Scientist: The target is a Nif11 domain-containing protein from Pseudoalteromonas, or possibly one domain of it: MGLNSNGLKQFSENLKKLQNKQSVPLDDLMTDKFIADNTHHKTFEKLLNASGYSVETESDFEVIPDDKWDIHIANCTNFSSWQEMQQAAANEYVSKQLLG

The starting antibody Fv is: VH: EVQLVESGGDLVKPGGSLKLSCAASGFTFSNFWMSWVRQTPDKRLEWVATIDKYGSDTYYPDSVKGRFTISRDNAKNTLYLQMSSLKSEDSAMYYCARVDSGSNGRLAYWGQGTLVTVSA VL: DIVMTQSPSSLTVTAGEKVTMSCTSSQSLVDEDDGDITLTWYQQKPGQPPKVLIYWADDRDSGVPDRFTGSGSGTDFTLTISSVQAEDLAVYYCQNYLNNVLTFGGGTKLELK

Predicted complex (target, then binder):
Amino acid sequence: MGLNSNGLKQFSENLKKLQNKQSVPLDDLMTDKFIADNTHHKTFEKLLNASGYSVETESDFEVIPDDKWDIHIANCTNFSSWQEMQQAAANEYVSKQLLG
Amino acid sequence: EVQLVESGGDLVKPGGSLKLSCAASGFTFSNFWMSWVRQTPDKRLEWVATIDKYGSDTYYPDSVKGRFTISRDNAKNTLYLQMSSLKSEDSAMYYCARVDSGSNGRLAYWGQGTLVTVSA
Amino acid sequence: DIVMTQSPSSLTVTAGEKVTMSCTSSQSLVDEDDGDITLTWYQQKPGQPPKVLIYWADDRDSGVPDRFTGSGSGTDFTLTISSVQAEDLAVYYCQNYLNNVLTFGGGTKLELK
Repeated sequence: MGLNSNGLKQFSENLKKLQNKQSVPLDDLMTDKFIADNTHHKTFEKLLNASGYSVETESDFEVIPDDKWDIHIANCTNFSSWQEMQQAAANEYVSKQLLG
Repeated sequence: EVQLVESGGDLVKPGGSLKLSCAASGFTFSNFWMSWVRQTPDKRLEWVATIDKYGSDTYYPDSVKGRFTISRDNAKNTLYLQMSSLKSEDSAMYYCARVDSGSNGRLAYWGQGTLVTVSA
Repeated sequence: DIVMTQSPSSLTVTAGEKVTMSCTSSQSLVDEDDGDITLTWYQQKPGQPPKVLIYWADDRDSGVPDRFTGSGSGTDFTLTISSVQAEDLAVYYCQNYLNNVLTFGGGTKLELK
């Protein structure tokens, strides 16, 4: 489902504006195009690996401290925090759904 | 709409000083690293300076290091380039550019440029 | 320091022709950890600032026609225009980013007959 409960919650809230289901997977949100356009990495998996955490499962991601993850995001992306990144990804996902 | 508008280009004599400004709009300015890039009359592009999103770290090539200072005011959405000890080889169109993909160095948006001419 | 060398410096072609131009780096641009390449191609049309065409060596930027293709790895990179159109009249630059240093190639000017 989601790898970060705060990020999943924020994504779900953003989707309510478009009447989409809150169950959109993080992988569908963090597309290769979105990541390559907005970060130092080409894929979300590479962005995760650059954090220095070994992430094979959702539970591995959940143990990353929120503040350390936000610093990683701020250093490697066009965003200042994980929440901002998720919002931008959700907005792009939503715009794609509206434009077809 | 992302917009970058440079100003402050002028005709100056060798040894002179000049301060360029770049007004940014249409995006969250404080999320992005910013660069100055110049284009000389022979159409070559030359990187001049980069500043991180916080204004804490700055980077320069040897050709301008010690003479040029990049700075930013995130409250005013404005990027600056203070130039001193100007030389004839500094004559160029100076572009303000937004650095996308974090610190990856891709210059996704450029302004229209401001012309600096250094001539005796 | 990295040196980026572009060739040829100028090309004159007929609309509809295939065009190939090269960008060569003095050292490998392949990231040793993830294999990715921080090479960007820019197009600068007359009277305009440069615009991103290709990033990550082979990814087209949004809105760039698919007649533009980036390729290459290591030190040797190519921009190909499969069928040149009148609007493609421009100077094309490659650029690398390493250790907070941005380095541009000298450019390839594309002219149409």

Colleague: The structures are computed, so every binding effect is a prediction rather than a measurement.

Scientist: With H: and L: marking the antibody's sequentially numbered heavy and light chains, and target residues left unprefixed, what does H:F32N do? That CDR-H1 phenylalanine rests against N78.

Colleague: The candidate is a much poorer predicted binder, with no reliable placement on the target. Asparagine is smaller and polar, so it probably cannot replace the ring's broad contact with that target loop.

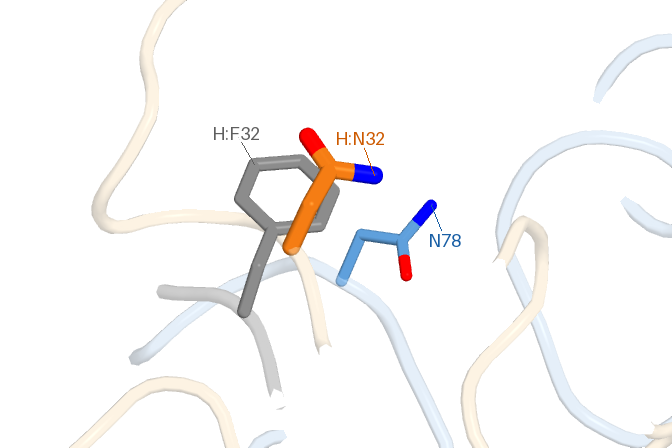
H:F32N beside N78, with the old side chain gray, the new one orange and target residues blue. These views use one predicted model apiece and draw its polar contacts as dashes; the description keeps to bonds found in a majority of the models.

Scientist: What about H:R106Y, L:D34M and L:W56I together? H:R106 hydrogen-bonds to the D37 backbone, and L:D34 touches K46 and bonds to it through its own backbone. L:W56 bonds to the A36 backbone and covers H40, H41 and K42.

Colleague: This too is a much poorer predicted binder, and its pose is uncertain. Two charges and a large ring disappear at once, so no single substitution can be blamed.

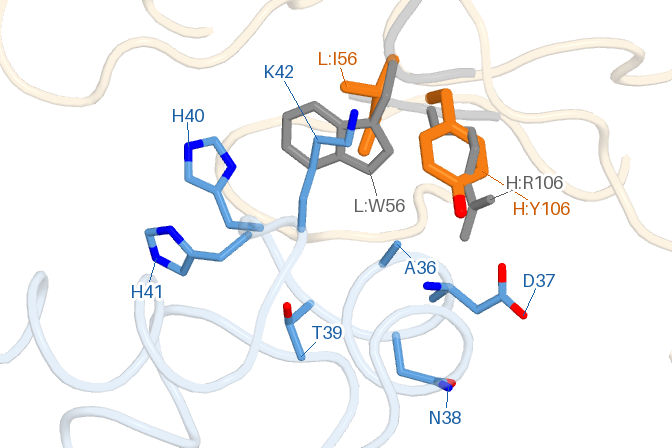
L:W56I and H:R106Y near target residues A36 to K42, with the candidate laid onto the parent's pose.

Scientist: And H:S101F? This CDR-H3 serine bonds to the D37 backbone and touches T39, while its own backbone bonds to N78.

Colleague: It is a poorer predicted binder, without a dependable pose. A bulky ring with no hydrogen-bonding group may fit badly against this polar stretch of backbone.

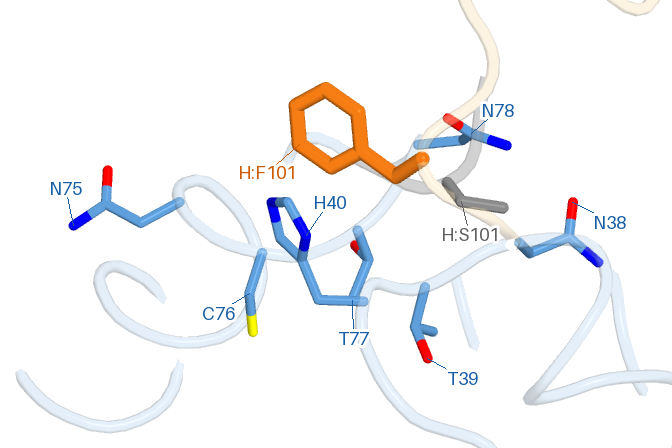
H:S101F among target residues including T39, H40 and N78.

Scientist: Suppose we combine H:K53R, L:D36E and L:D59E. H:K53 bonds to the backbones of A74, T77 and F79. L:D36 lies against K42 and forms a salt bridge with K46, and L:D59 forms one with K42.

Colleague: The result is a poorer predicted binder with no trustworthy pose. Every charge is preserved but every side chain grows, which suggests that geometry matters at one or more sites. Lysine's compact tip, for instance, may suit three backbone carbonyls better than arginine's flat group.

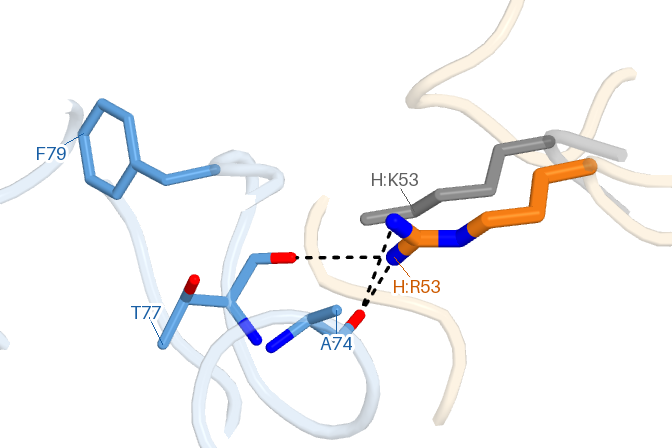
H:K53R with target residues A74, T77 and F79.

Scientist: What if L:D59T alone removes that salt bridge to K42?

Colleague: Predicted binding is about the same. Threonine only grazes K42, and H:N31 gains contact with N78. The bridge seems dispensable, perhaps because water competes for it. The parent sequence stays unchanged.

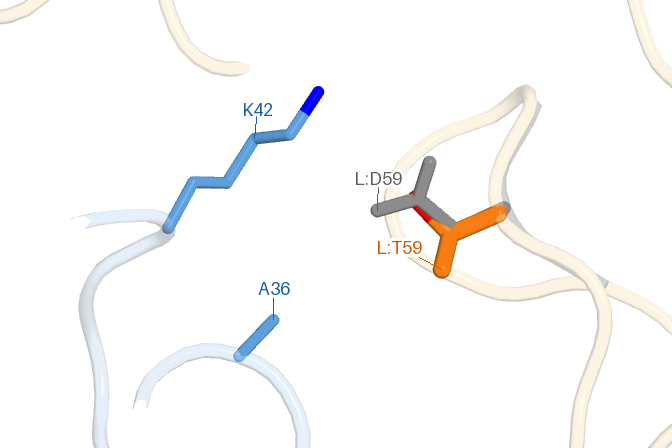
L:D59T with target residues A36 and K42.

Scientist: How does H:S103R fare? That CDR-H3 serine hardly reaches H40.

Colleague: It is a comparable predicted binder and is not kept. The arginine lies against H40 and bonds to it through its own backbone, but restraining a long, flexible side chain may cancel the gain.

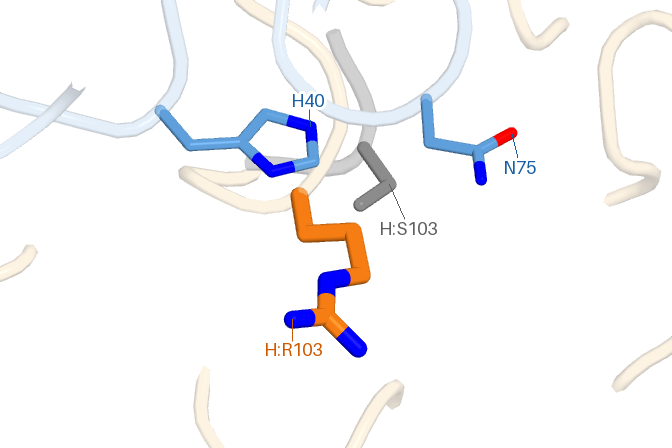
H:S103R with target residues H40 and N75.

Scientist: Consider H:Y54F in CDR-H2, where tyrosine only brushes A74.

Colleague: That is a better predicted binder, and it becomes the parent sequence. Phenylalanine settles against A74, plausibly because a ring without a hydroxyl better suits that small nonpolar residue. H:N31 gains contact with N78 and F79, and H:W33 with H40, while L:W56 loses its A36 bond and H40 contact. The effect may therefore extend beyond one ring.

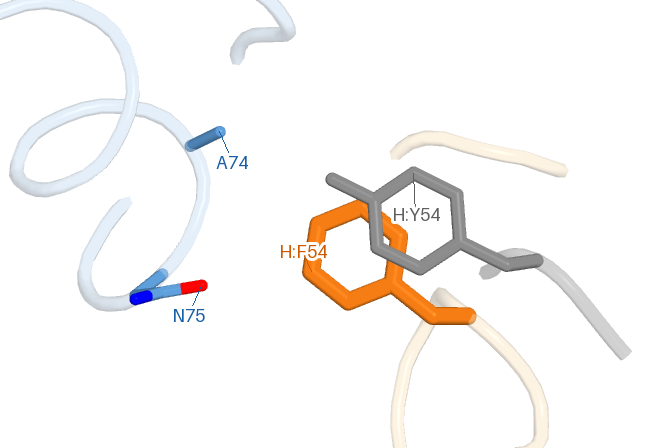
H:Y54F with target residues A74 and N75.

Scientist: Now the same chemical change at L:Y55F? This framework tyrosine hydrogen-bonds to D37.

Colleague: Here we get a poorer predicted binder. Phenylalanine merely skims A36 and D37. CDR-H3 rearranges its backbone bonds to N78, and H:W33 loses H40 as L:W56 regains it. Unlike the previous hydroxyl, this one has a bonding partner, and losing that bond is the likely cost.

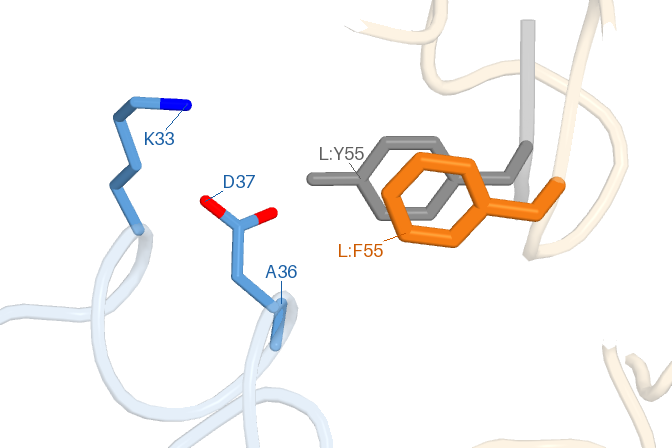
L:Y55F with target residues K33, A36 and D37.

Scientist: What happens with H:S101N, L:D34E and L:W56Y? In the current parent sequence, H:S101 has only faint contact with T39 and H40, L:D34 still holds K46, and L:W56 leans on K42.

Colleague: Together they make a poorer predicted binder. H:N101 bonds to the A36 and T39 backbones, and through its own backbone to H40 and N78. L:E34 keeps K46 and adds a bond to H41, while L:Y56 keeps K42 and bonds to the H40 backbone. However, H:W33 and H:S103 lose interactions with H40, and H:D100 loses its backbone bond to N78. Those losses may outweigh the additions.

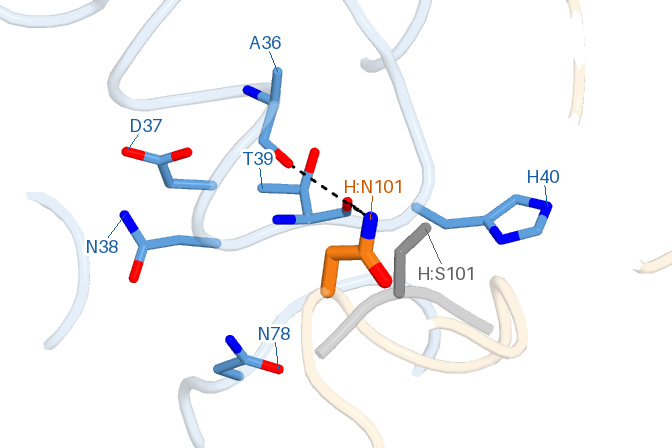
H:S101N with target residues A36 to H40 and N78.

Scientist: And H:S101N by itself, replacing those faint T39 and H40 contacts?

Colleague: Again, it is a poorer predicted binder than the parent sequence. Asparagine bonds to the A36 backbone, touches T39 and uses its own backbone to bond to H40 and N78. The H:W33 contact and H:D100 bond vanish again, as does H:K53 packing against A74. With these neighbors, asparagine seems to displace useful interactions as it makes its own.

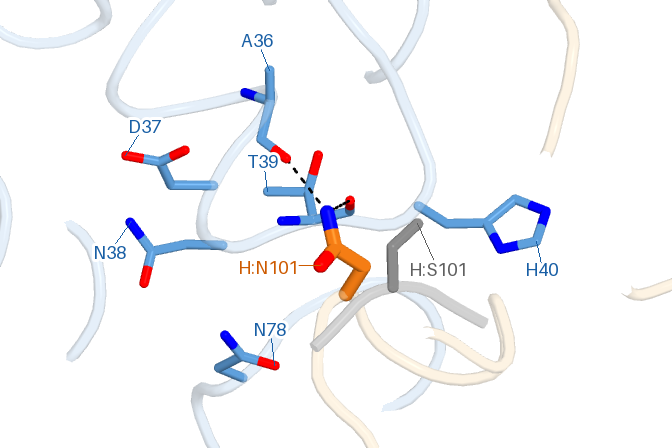
H:S101N alone, near target residues A36, T39, H40 and N78.

Scientist: What about H:N31D? This CDR-H1 asparagine sits against N78 and F79, and bonds to both the N78 backbone and E84.

Colleague: It is a far poorer predicted binder, and no convincing pose emerges. Aspartate has nearly the same shape, but it loses the amide's hydrogen-bond donor and would put a negative charge beside E84. Either could explain the drop.

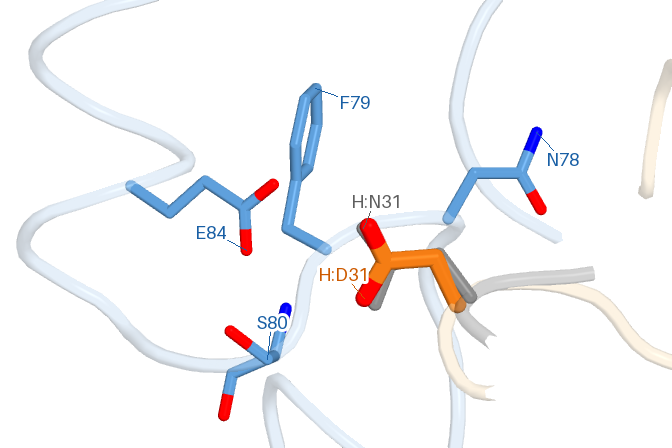
H:N31D with target residues N78, F79, S80 and E84.

Scientist: Take L:D34E, L:Y55F and L:D59T together. L:D34 holds K46, L:Y55 bonds to D37, and L:D59 now scarcely meets K42.

Colleague: That candidate is a much poorer predicted binder, with an unresolved pose. L:Y55F is unfavorable alone, so the missing hydroxyl probably contributes, but the other substitutions may deepen the loss.

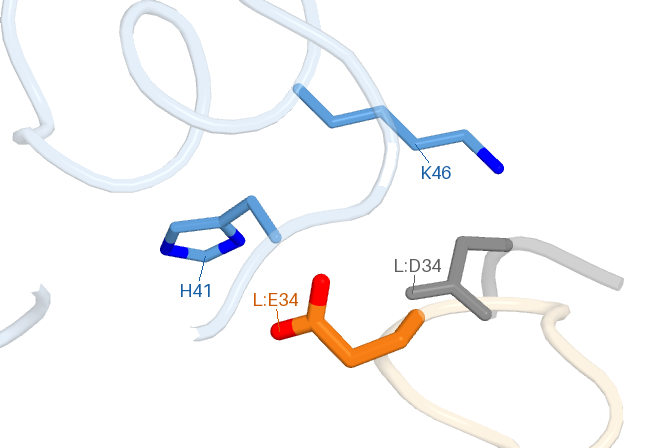
L:D34E near target residues H41 and K46, with the candidate laid onto the parent's pose.

Scientist: How about H:V99I, H:G102K and L:D59E? H:V99 grazes N78, the H:G102 backbone bonds to H40, and L:D59 is marginally in touch with K42.

Colleague: A far poorer predicted binder results. H:K102 lies against H40, but the glycine's backbone bond is gone, and neither H:I99 nor L:E59 keeps a consistent target contact. A long, charged side chain may disturb CDR-H3, though its role is not isolated.

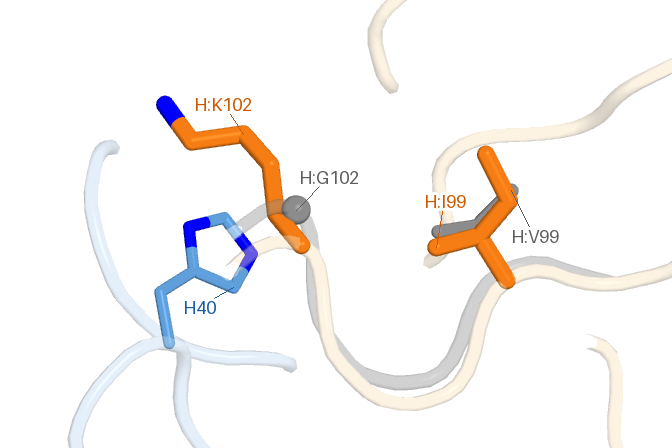
H:G102K and H:V99I with target residue H40.

Scientist: And H:V99L, H:S101N and H:G102A? The old residues offer light contact with N78, light contact with T39 and H40, and the backbone bond to H40, respectively.

Colleague: This combination is a better predicted binder, and all three substitutions enter the parent sequence. H:N101 bonds to the T39 backbone, and both it and H:A102 nestle against H40. H:L99 has no persistent target contact, while H:K53 loses packing against A74 and H:S103 against H40. Since H:S101N is unfavorable alone, its new neighbors may shape the loop to accommodate it, but we cannot divide the credit.

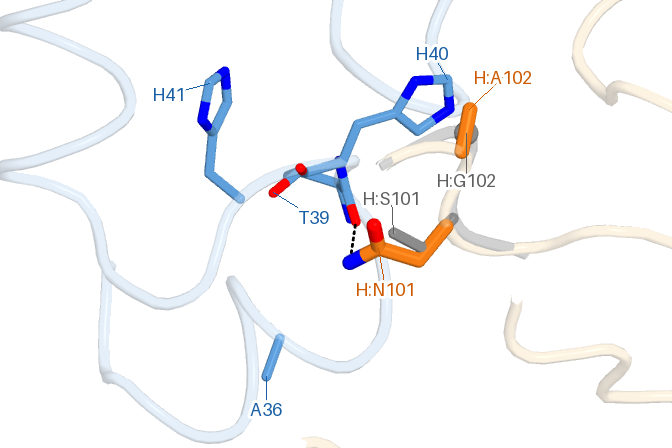
H:S101N and H:G102A with target residues A36, T39, H40 and H41.

Scientist: What does L:W56Y do on this parent sequence, where the CDR-L2 tryptophan rests against K42?

Colleague: It gives a better predicted binder and is kept. Tyrosine touches A36 and K42 and bonds to the K42 backbone. H:N101 adds bonds to the A36 and H41 backbones, and H:F54 meets N75, although H:R106 and L:Y55 lose interactions with A36. The smaller polar ring may complement the remodeled CDR-H3. Its earlier, poorer combination includes L:D34E and lacks H:V99L and H:G102A, so context probably matters.

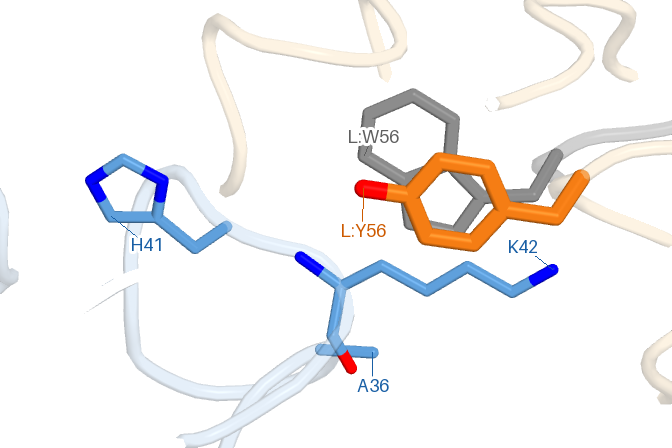
L:W56Y with target residues A36, H41 and K42.

Scientist: Which design is best overall?

Colleague: The one carrying H:Y54F, H:V99L, H:S101N, H:G102A and L:W56Y. It is a much better predicted binder than the start, with a confidently modeled interface. Its sequence is: VH: EVQLVESGGDLVKPGGSLKLSCAASGFTFSNFWMSWVRQTPDKRLEWVATIDKFGSDTYYPDSVKGRFTISRDNAKNTLYLQMSSLKSEDSAMYYCARLDNASNGRLAYWGQGTLVTVSA VL: DIVMTQSPSSLTVTAGEKVTMSCTSSQSLVDEDDGDITLTWYQQKPGQPPKVLIYYADDRDSGVPDRFTGSGSGTDFTLTISSVQAEDLAVYYCQNYLNNVLTFGGGTKLELK

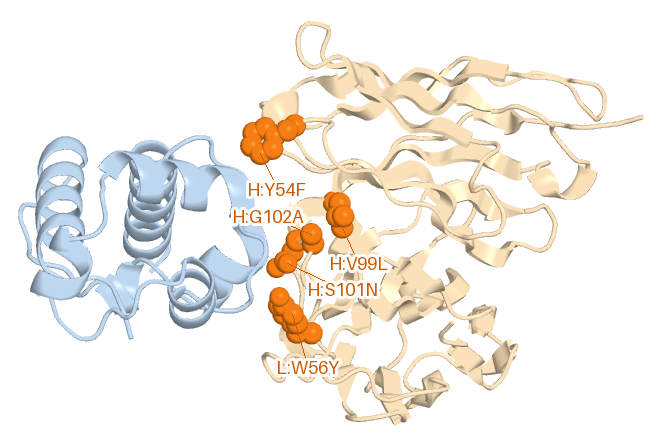
The final complex, with the target pale blue, the binder pale orange and side chains that differ from the start as orange spheres.

Scientist: So what does this target want from a binder?

Colleague: The predictions favor close packing and well-placed hydrogen bonds, many to the target's backbone. Around A74 to F79, that means a neutral amide at H:N31, nonpolar rings at H:F32 and H:F54, and the lysine tip of H:K53. Along A36 to K42, they favor H:N101 accompanied by H:L99 and the small H:A102, with H:W33 against H40 and a tyrosine at L:Y56. D37 is met by the L:Y55 hydroxyl and the positive H:R106, and K46 by L:D34 and L:D36, though those last three are only changed in combinations.

The predictions argue against an acid near E84, losing the H:F32 ring or L:Y55 hydroxyl, and putting a bulky ring at H:101. They also caution against assuming that longer side chains of the same charge will fit, or that extra contacts help regardless of what they displace.